The target is an ACT domain-containing protein.

Target sequence: MKDITIVVENKPGALADLGETLGKENINMEGLCGTLCEGEDLIHILVENPGKAYNVLERAGFKIKSQREVLVVEIKDIVKKPGSGGNLFRKLAHEEINIDLIYLAENNRLVIGVDDLKKAKTVL

Starting binder: SSSEKLARVTFLVRGPDGKLETIEVIYDFNDPEYRKLSSSESGISLAVAERLIEELRKQGYKVLAWVAVRIS

This is the structural model for those sequences.
């Protein structure tokens, strides 16, 4: 699965426009995360069909910052249990793998963007 | 049931006192208030997330990140 990262303007309606664009094409967002940092407002979406999502967003004029492979890890009851992901994070930190993206997805899944995907897959 | 659809939005925020904290909001996709914001969205709504961010900002929070997921 892939994460699509979109740059949005920090103004009223920017997120609503993005959502409307995806909804009109029946693109289901399995996971959704936003970061509101100085410099850039970023929206991260996990989609089943990244090719369709990319084409829809590009046609609509959205700035796609990246498409990237991510770790998608099933963690039982992650939505209901505080701290259920902590052991995973310690494993990655122990191997000196940097996490730069994390969010929840449907079906008790965790989406993790890392600097060394190949190494992270061997640890998990 | 399929007639009741809930999303959870978890915000990482910095309060006016500089403290990091999380704020969680659960909403029903079919709530008329939220439905009017998200007429074309099928489920998790970016328009609703935007409304919630604006409400937090009015309370003096700086919203650093957030995640939304369907929970039913």
């Amino acid at each position: 699965m892939k994460d699509i990262t979109i740059v949005v303007e920090n103004k009223p309606g920017a997120l609503a426009d993005l959502g409307e664009t995806l909804g009109k094409e029946n693109i289901n967002m399995e996971g959704l995360c936003g970061t509101l940092c100085e410099g850039e407002d970023l929206i991260h979406i996990l989609v089943e069909n990244p090719g369709k999502a990319y084409n829809v967003l590009e046609r609509a004029g959205f700035k796609i910052k990246s498409q990237r492979e991510v770790l998608v890890v099933e963690i039982k009851d992650i939505v209901k249990k505080p701290g259920s992901g902590g052991n995973l994070f310690r494993k990655l930190a122990h191997e000196e793998i940097n996490i730069d993206l994390i969010y929840l997805a449907e079906n008790n899944r965790l989406v993790i963007g890392v600097d060394d995907l190949k190494k992270a897959k061997t640890v998990l | 049931s399929s007639s009741e659809k809930l999303a959870r939005v978890t915000f990482l925020v910095r309060g006016p006192d500089g403290k990091l904290e999380t704020i969680e909001v659960i909403y029903d996709f079919n709530d008329p208030e939220y439905r009017k914001l998200s007429s074309s969205e099928s489920g998790i709504s970016l328009a609703v997330a935007e409304r919630l961010i604006e409400e937090l900002r009015k309370q003096g929070y700086k919203v650093l990140a957030w995640v939304a997921v369907r929970i039913s």

All the structures and binding outcomes here come from computation, and none has been measured.

## Position 65

Our first variant is A to S at position 65, and its predicted classification is strongly affinity-enhancing. The starting binder has no reliable placement on the target. This one does, with S65, on its third strand, resting against the target's T35. A small polar side chain may suit that threonine, though one contact hardly explains so large a change. This variant becomes the parent sequence, the one we build on and compare against.

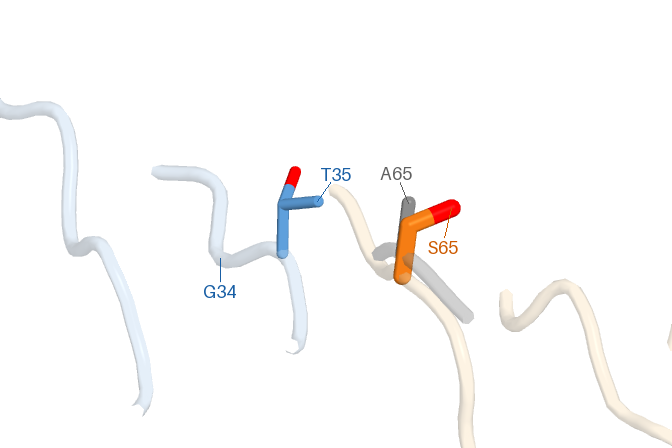
A to S at binder position 65, near target G34 and T35, with the old side chain gray, the new one orange and target residues blue. The close-ups each come from a single predicted structure, whose polar contacts are dashed; a bond that most other predictions lack is treated as absent in the text.

## Position 50

E to V at position 50 yields a much looser binder in the prediction. In the parent, E50, on the binder's second helix, hydrogen-bonds to the backbone of target G13, A14 and L15. A target helix begins there, and a carboxylate suits the exposed amides at a helix's start. Valine cannot make those bonds, which probably explains why the model can no longer place the binder.

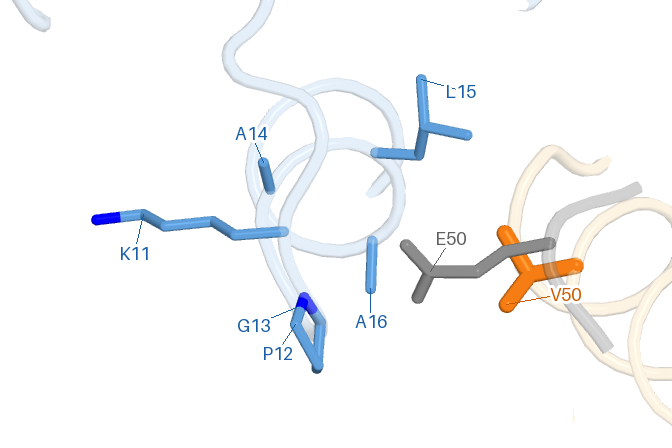
E to V at position 50, beside target K11 through A16.

## Positions 46 and 66

With L to Y at position 46 and W to F at position 66 installed, the binder is predicted to be far inferior. The parent's L46 nestles among target L15, L18, G19, M29 and L32, while W66 lies over target L32, C33 and G34. The variant has no dependable pose. Tyrosine may be too bulky and polar for that greasy patch, but this pair cannot separate the two effects.

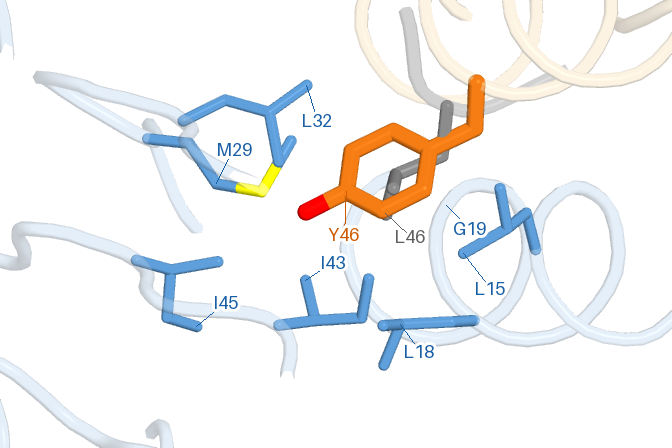
L to Y at position 46, among target L15, L18, G19, M29 and L32.

## Positions 40, 50, 64 and 67

Take S to M at position 40, E to L at 50, L to I at 64 and V to A at 67: the predicted classification is strongly affinity-reducing. Again the binder finds no settled position. Leucine cannot supply E50's hydrogen bonds, and alanine offers less than V67 to target C33 and L104. Either could contribute, as could the other substitutions.

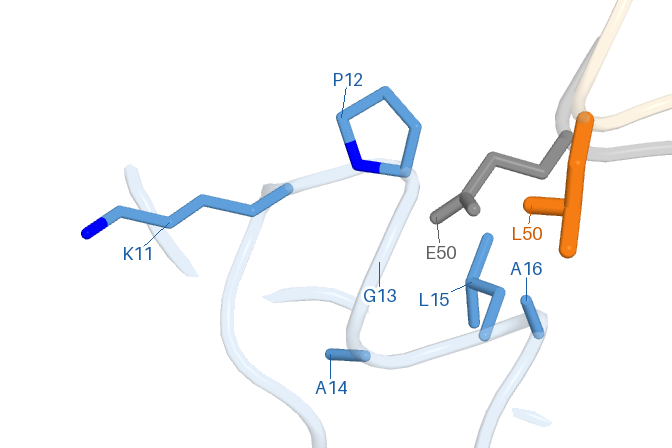
E to L at position 50, beside target K11 through A16.

## Position 50 again

E to F at position 50 gives a far weaker predicted binder, with no trustworthy pose. An aromatic ring offers plenty of surface but no good hydrogen-bond acceptor, so the requirement here seems to be chemistry more than bulk.

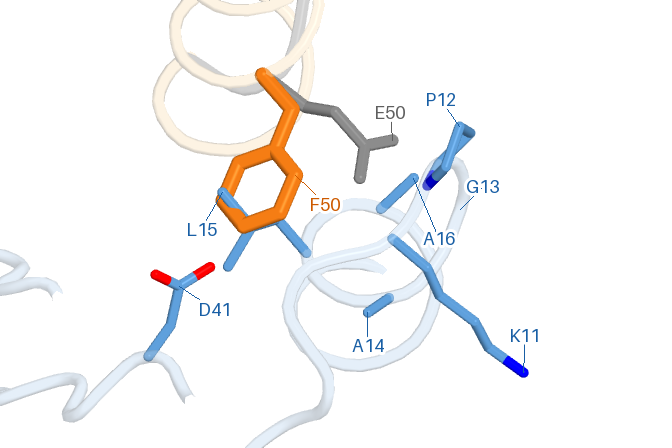
E to F at position 50, laid onto the parent's pose beside target K11 through A16 and D41.

## Position 42

With S to N at position 42, the binder is expected to be about equivalent. Serine grazes target N28, and asparagine also brushes target G23 and N26. Such glancing contacts apparently add little, and we keep the parent.

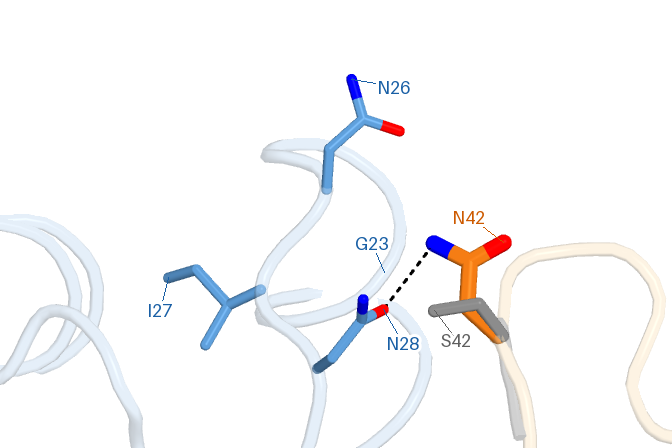
S to N at position 42, near target G23, N26, I27 and N28.

## Positions 45 and 46

Next come S to V at position 45 and L to M at 46, together predicted to enhance affinity. V45 only skims target L32, as serine did, and M46 meets the same hydrophobic patch as leucine. Around them, contacts shift: binder S38 gains a hydrogen bond to target E20 and W66 reaches target L15, while binder E41, I44 and A47 lose contacts. Flexible methionine may let the helix settle differently, although neither substitution is tested alone. Both enter the parent sequence.

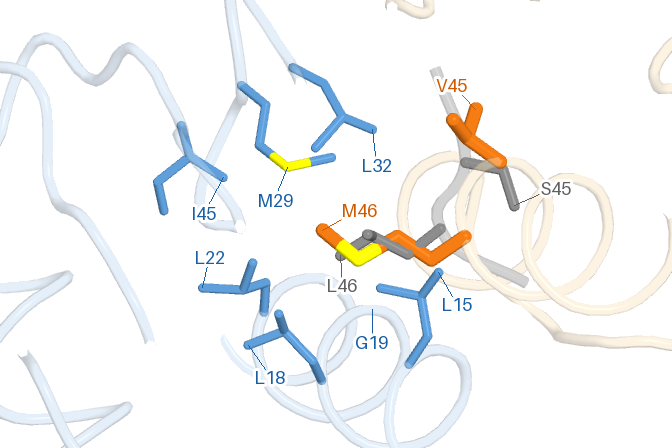
S to V at position 45 and L to M at 46, near target L15, L18, G19, M29 and L32.

## Positions 65 and 66

S to T at position 65 and W to L at 66 yield a much looser modelled binder. T65 makes only faint contact with target T35. L66 keeps the backbone hydrogen bond to target G34 but loses tryptophan's packing against G34 and L15. Strand pairing alone seems insufficient without close side-chain contact.

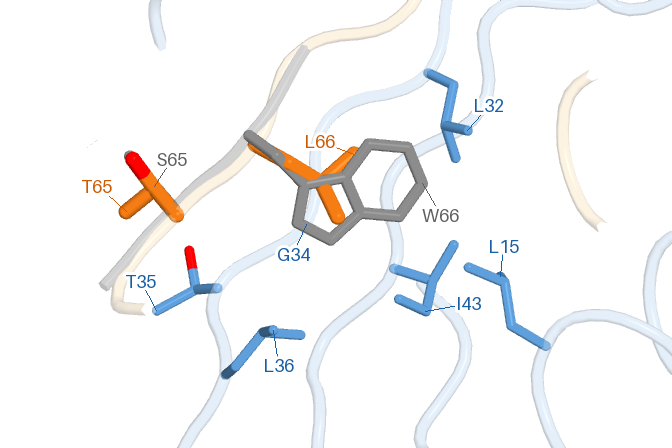
S to T at position 65 and W to L at 66, near target L15, L32, G34 and T35.

## Positions 47, 50, 54 and 64

With A to L at position 47, E to I at 50, E to G at 54 and L to Y at 64, we expect a far inferior binder. L47 gains contact with target G19 and E20, and Y64 keeps its backbone bond to target L36. But I50 cannot hydrogen-bond to the target helix, and binder M46 and W66 both lose target L15. Position 50 is a likely contributor.

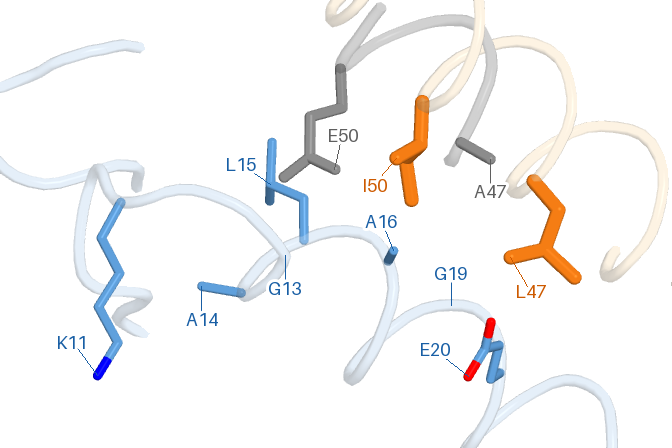
A to L at position 47 and E to I at 50, near target G13 through A16, G19 and E20.

## Positions 54 and 66

For E to R at position 54 with W to F at 66, the prediction is affinity-neutral. R54 gives up a marginal contact with target P12. F66 preserves tryptophan's contacts and adds target L36 and I43, so a smaller aromatic ring seems acceptable. The parent stays.

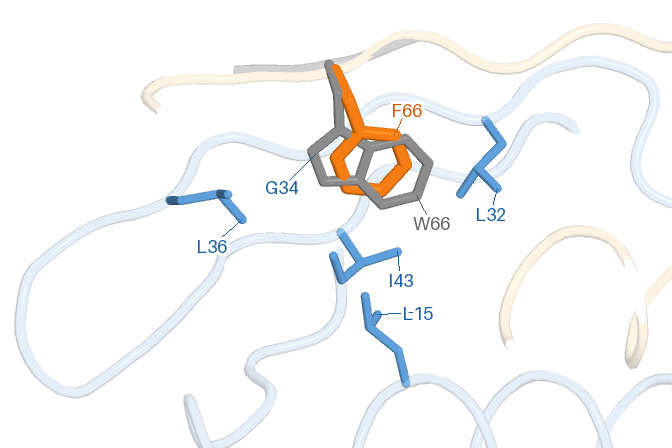
W to F at position 66, among target L15, L32, G34, L36 and I43.

## Positions 43 and 67

G to Y at position 43 and V to F at 67 loosen predicted binding. Both add contacts, Y43 with target A16 and E20, and F67 with target C33. Yet binder S38, S40 and A68 lose their interactions with target E20, G23 and L32, respectively. The added bulk may push neighbouring residues out of place.

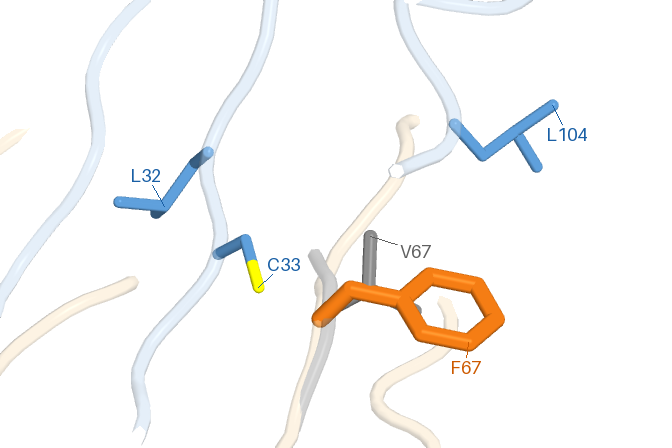
V to F at position 67, near target L32, C33 and L104.

## Positions 44 and 46

With I to F at position 44 and M to A at 46, the modelled binder is far inferior. Neither side chain at 44 makes steady contact with the target. Alanine at 46 keeps only target L15 from methionine's whole patch, so lost hydrophobic packing is the likelier cause. A new salt bridge from binder R57 to target D41 does not make up for it.

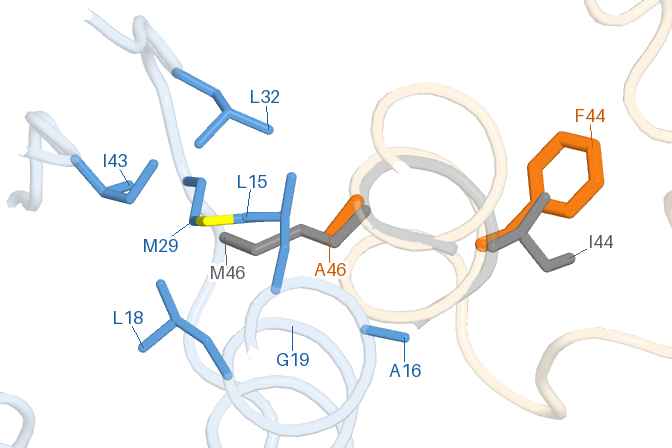
I to F at position 44 and M to A at 46, near target L15, L18, G19, M29 and L32.

## Position 40

S to T at position 40 is classed as neutral for predicted affinity. Both side chains sit against target G23 from a binder loop, and the extra methyl group finds no new partner. We keep serine.

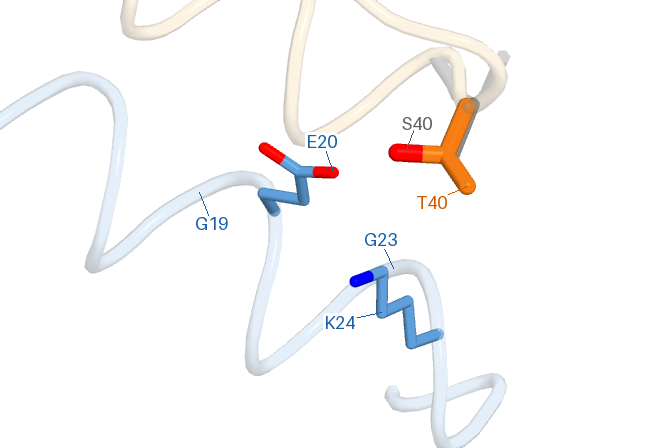
S to T at position 40, near target G19, E20, G23 and K24.

## Positions 38, 42, 66 and 68

S to K at position 38, S to L at 42, W to S at 66 and A to W at 68 yield a far looser predicted binder. No reliable pose remains. Serine removes the ring that covers target L15, L32 and G34, while tryptophan at 68 may crowd target L32. S38's bond to target E20 is also at stake, and we cannot apportion the loss.

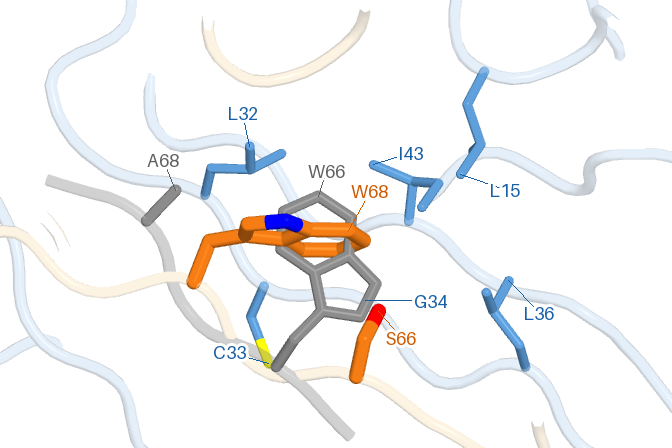
W to S at position 66 and A to W at 68, near target L15 and L32 through G34.

## Positions 42, 50, 54 and 63

With S to D at position 42, E to D at 50, E to G at 54 and V to I at 63, the binder is expected to be inferior. D50 keeps the charge but bonds only to target G13, presumably because it is shorter. D42 gains a bond to target M29's backbone but sits near the like-charged target E106. G54 loses a faint contact, and I63 still meets target L36. Either aspartate could be costly.

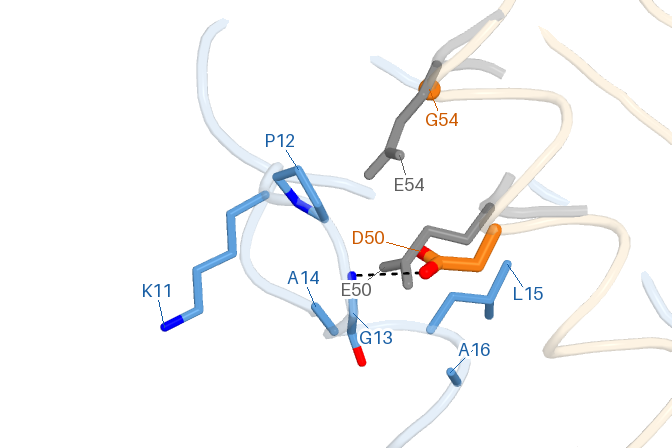
E to D at position 50 and E to G at 54, near target K11 through A16.

## Position 66

Now W to F at position 66 alone: predicted affinity is essentially unchanged. The ring again adds target L36 and I43, without evident benefit, so the parent stays. This tolerance points toward Y46 as the problem in the earlier pair, although that variant had a different parent.

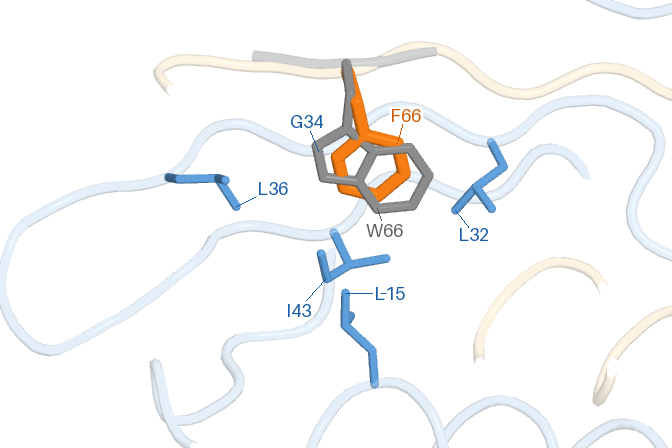
W to F at position 66, among target L15, L32, G34, L36 and I43.

## Positions 43, 45, 50 and 67

G to D at position 43, V to P at 45, E to Q at 50 and V to Q at 67 give a much looser computed binder. D43 loses the backbone bond to target G19, proline may distort the binder's helix, and uncharged Q50 bonds only to target L15. Q67 gains a bond to target L104's backbone, apparently too little to compensate.

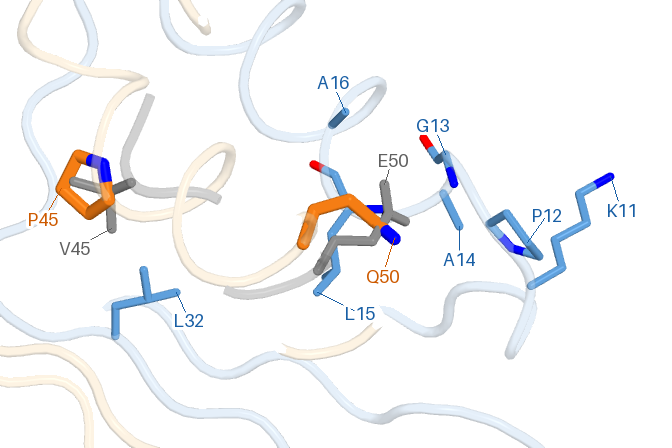
V to P at position 45 and E to Q at 50, near target K11 through A16 and L32.

## Positions 40, 45, 66 and 68

With S to T at position 40, V to I at 45, W to F at 66 and A to N at 68, the binder is predicted to be superior. I45 now rests on target M29, where valine only skimmed target L32. F66 trades target L15 for I43, while T40 and N68 keep their predecessors' contacts. Since T40 and F66 are each neutral alone, the gain may come from I45, N68 or the combination. We carry all four forward.

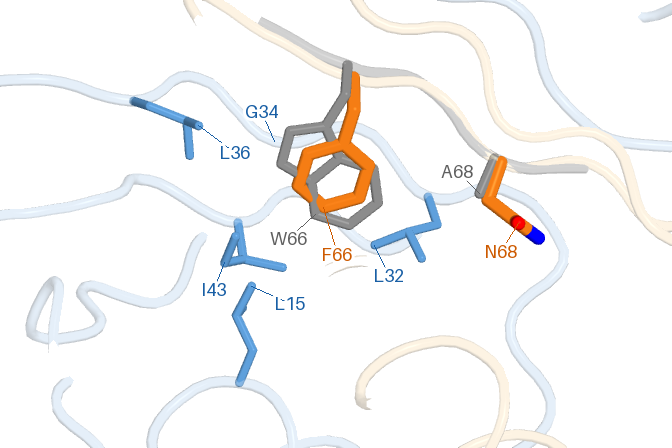
W to F at position 66 and A to N at 68, near target L15, L32, G34, L36 and I43.

## The design and its interface

That variant is the best overall, with a confidently modelled interface and far stronger predicted binding than the start.

Final sequence: SSSEKLARVTFLVRGPDGKLETIEVIYDFNDPEYRKLSSTESGIIMAVAERLIEELRKQGYKVLSFVNVRIS

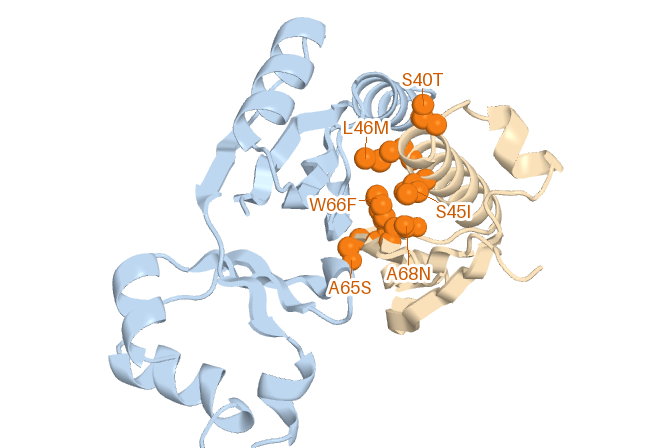
The final complex, with the target pale blue, the binder pale orange and side chains that differ from the start as orange spheres.

So what does this target want? The predictions favor a binder strand whose backbone pairs through positions 64, 66 and 68 with target L36, G34 and L32. Along it, they favor serine at 65 against target T35 and an aromatic ring, tryptophan or phenylalanine, at 66. Binder V67 and V69 cover target L104, and R70 forms a salt bridge with target E106.

On the binder's helix, the clearest preference is glutamate at 50, bonding to the backbone of target G13 through L15. The predictions also favor methionine or leucine at 46 in the hydrophobic patch, probably helped by isoleucine at 45, and retaining glycine at 43. Positions 40 and 42 tolerate small polar swaps.

They disfavor hydrophobic replacements at 50. Less certainly, since these substitutions come in groups, they disfavor tyrosine or alanine at 46, a nonaromatic residue at 66, proline in the helix, and extra bulk at 43 or 67.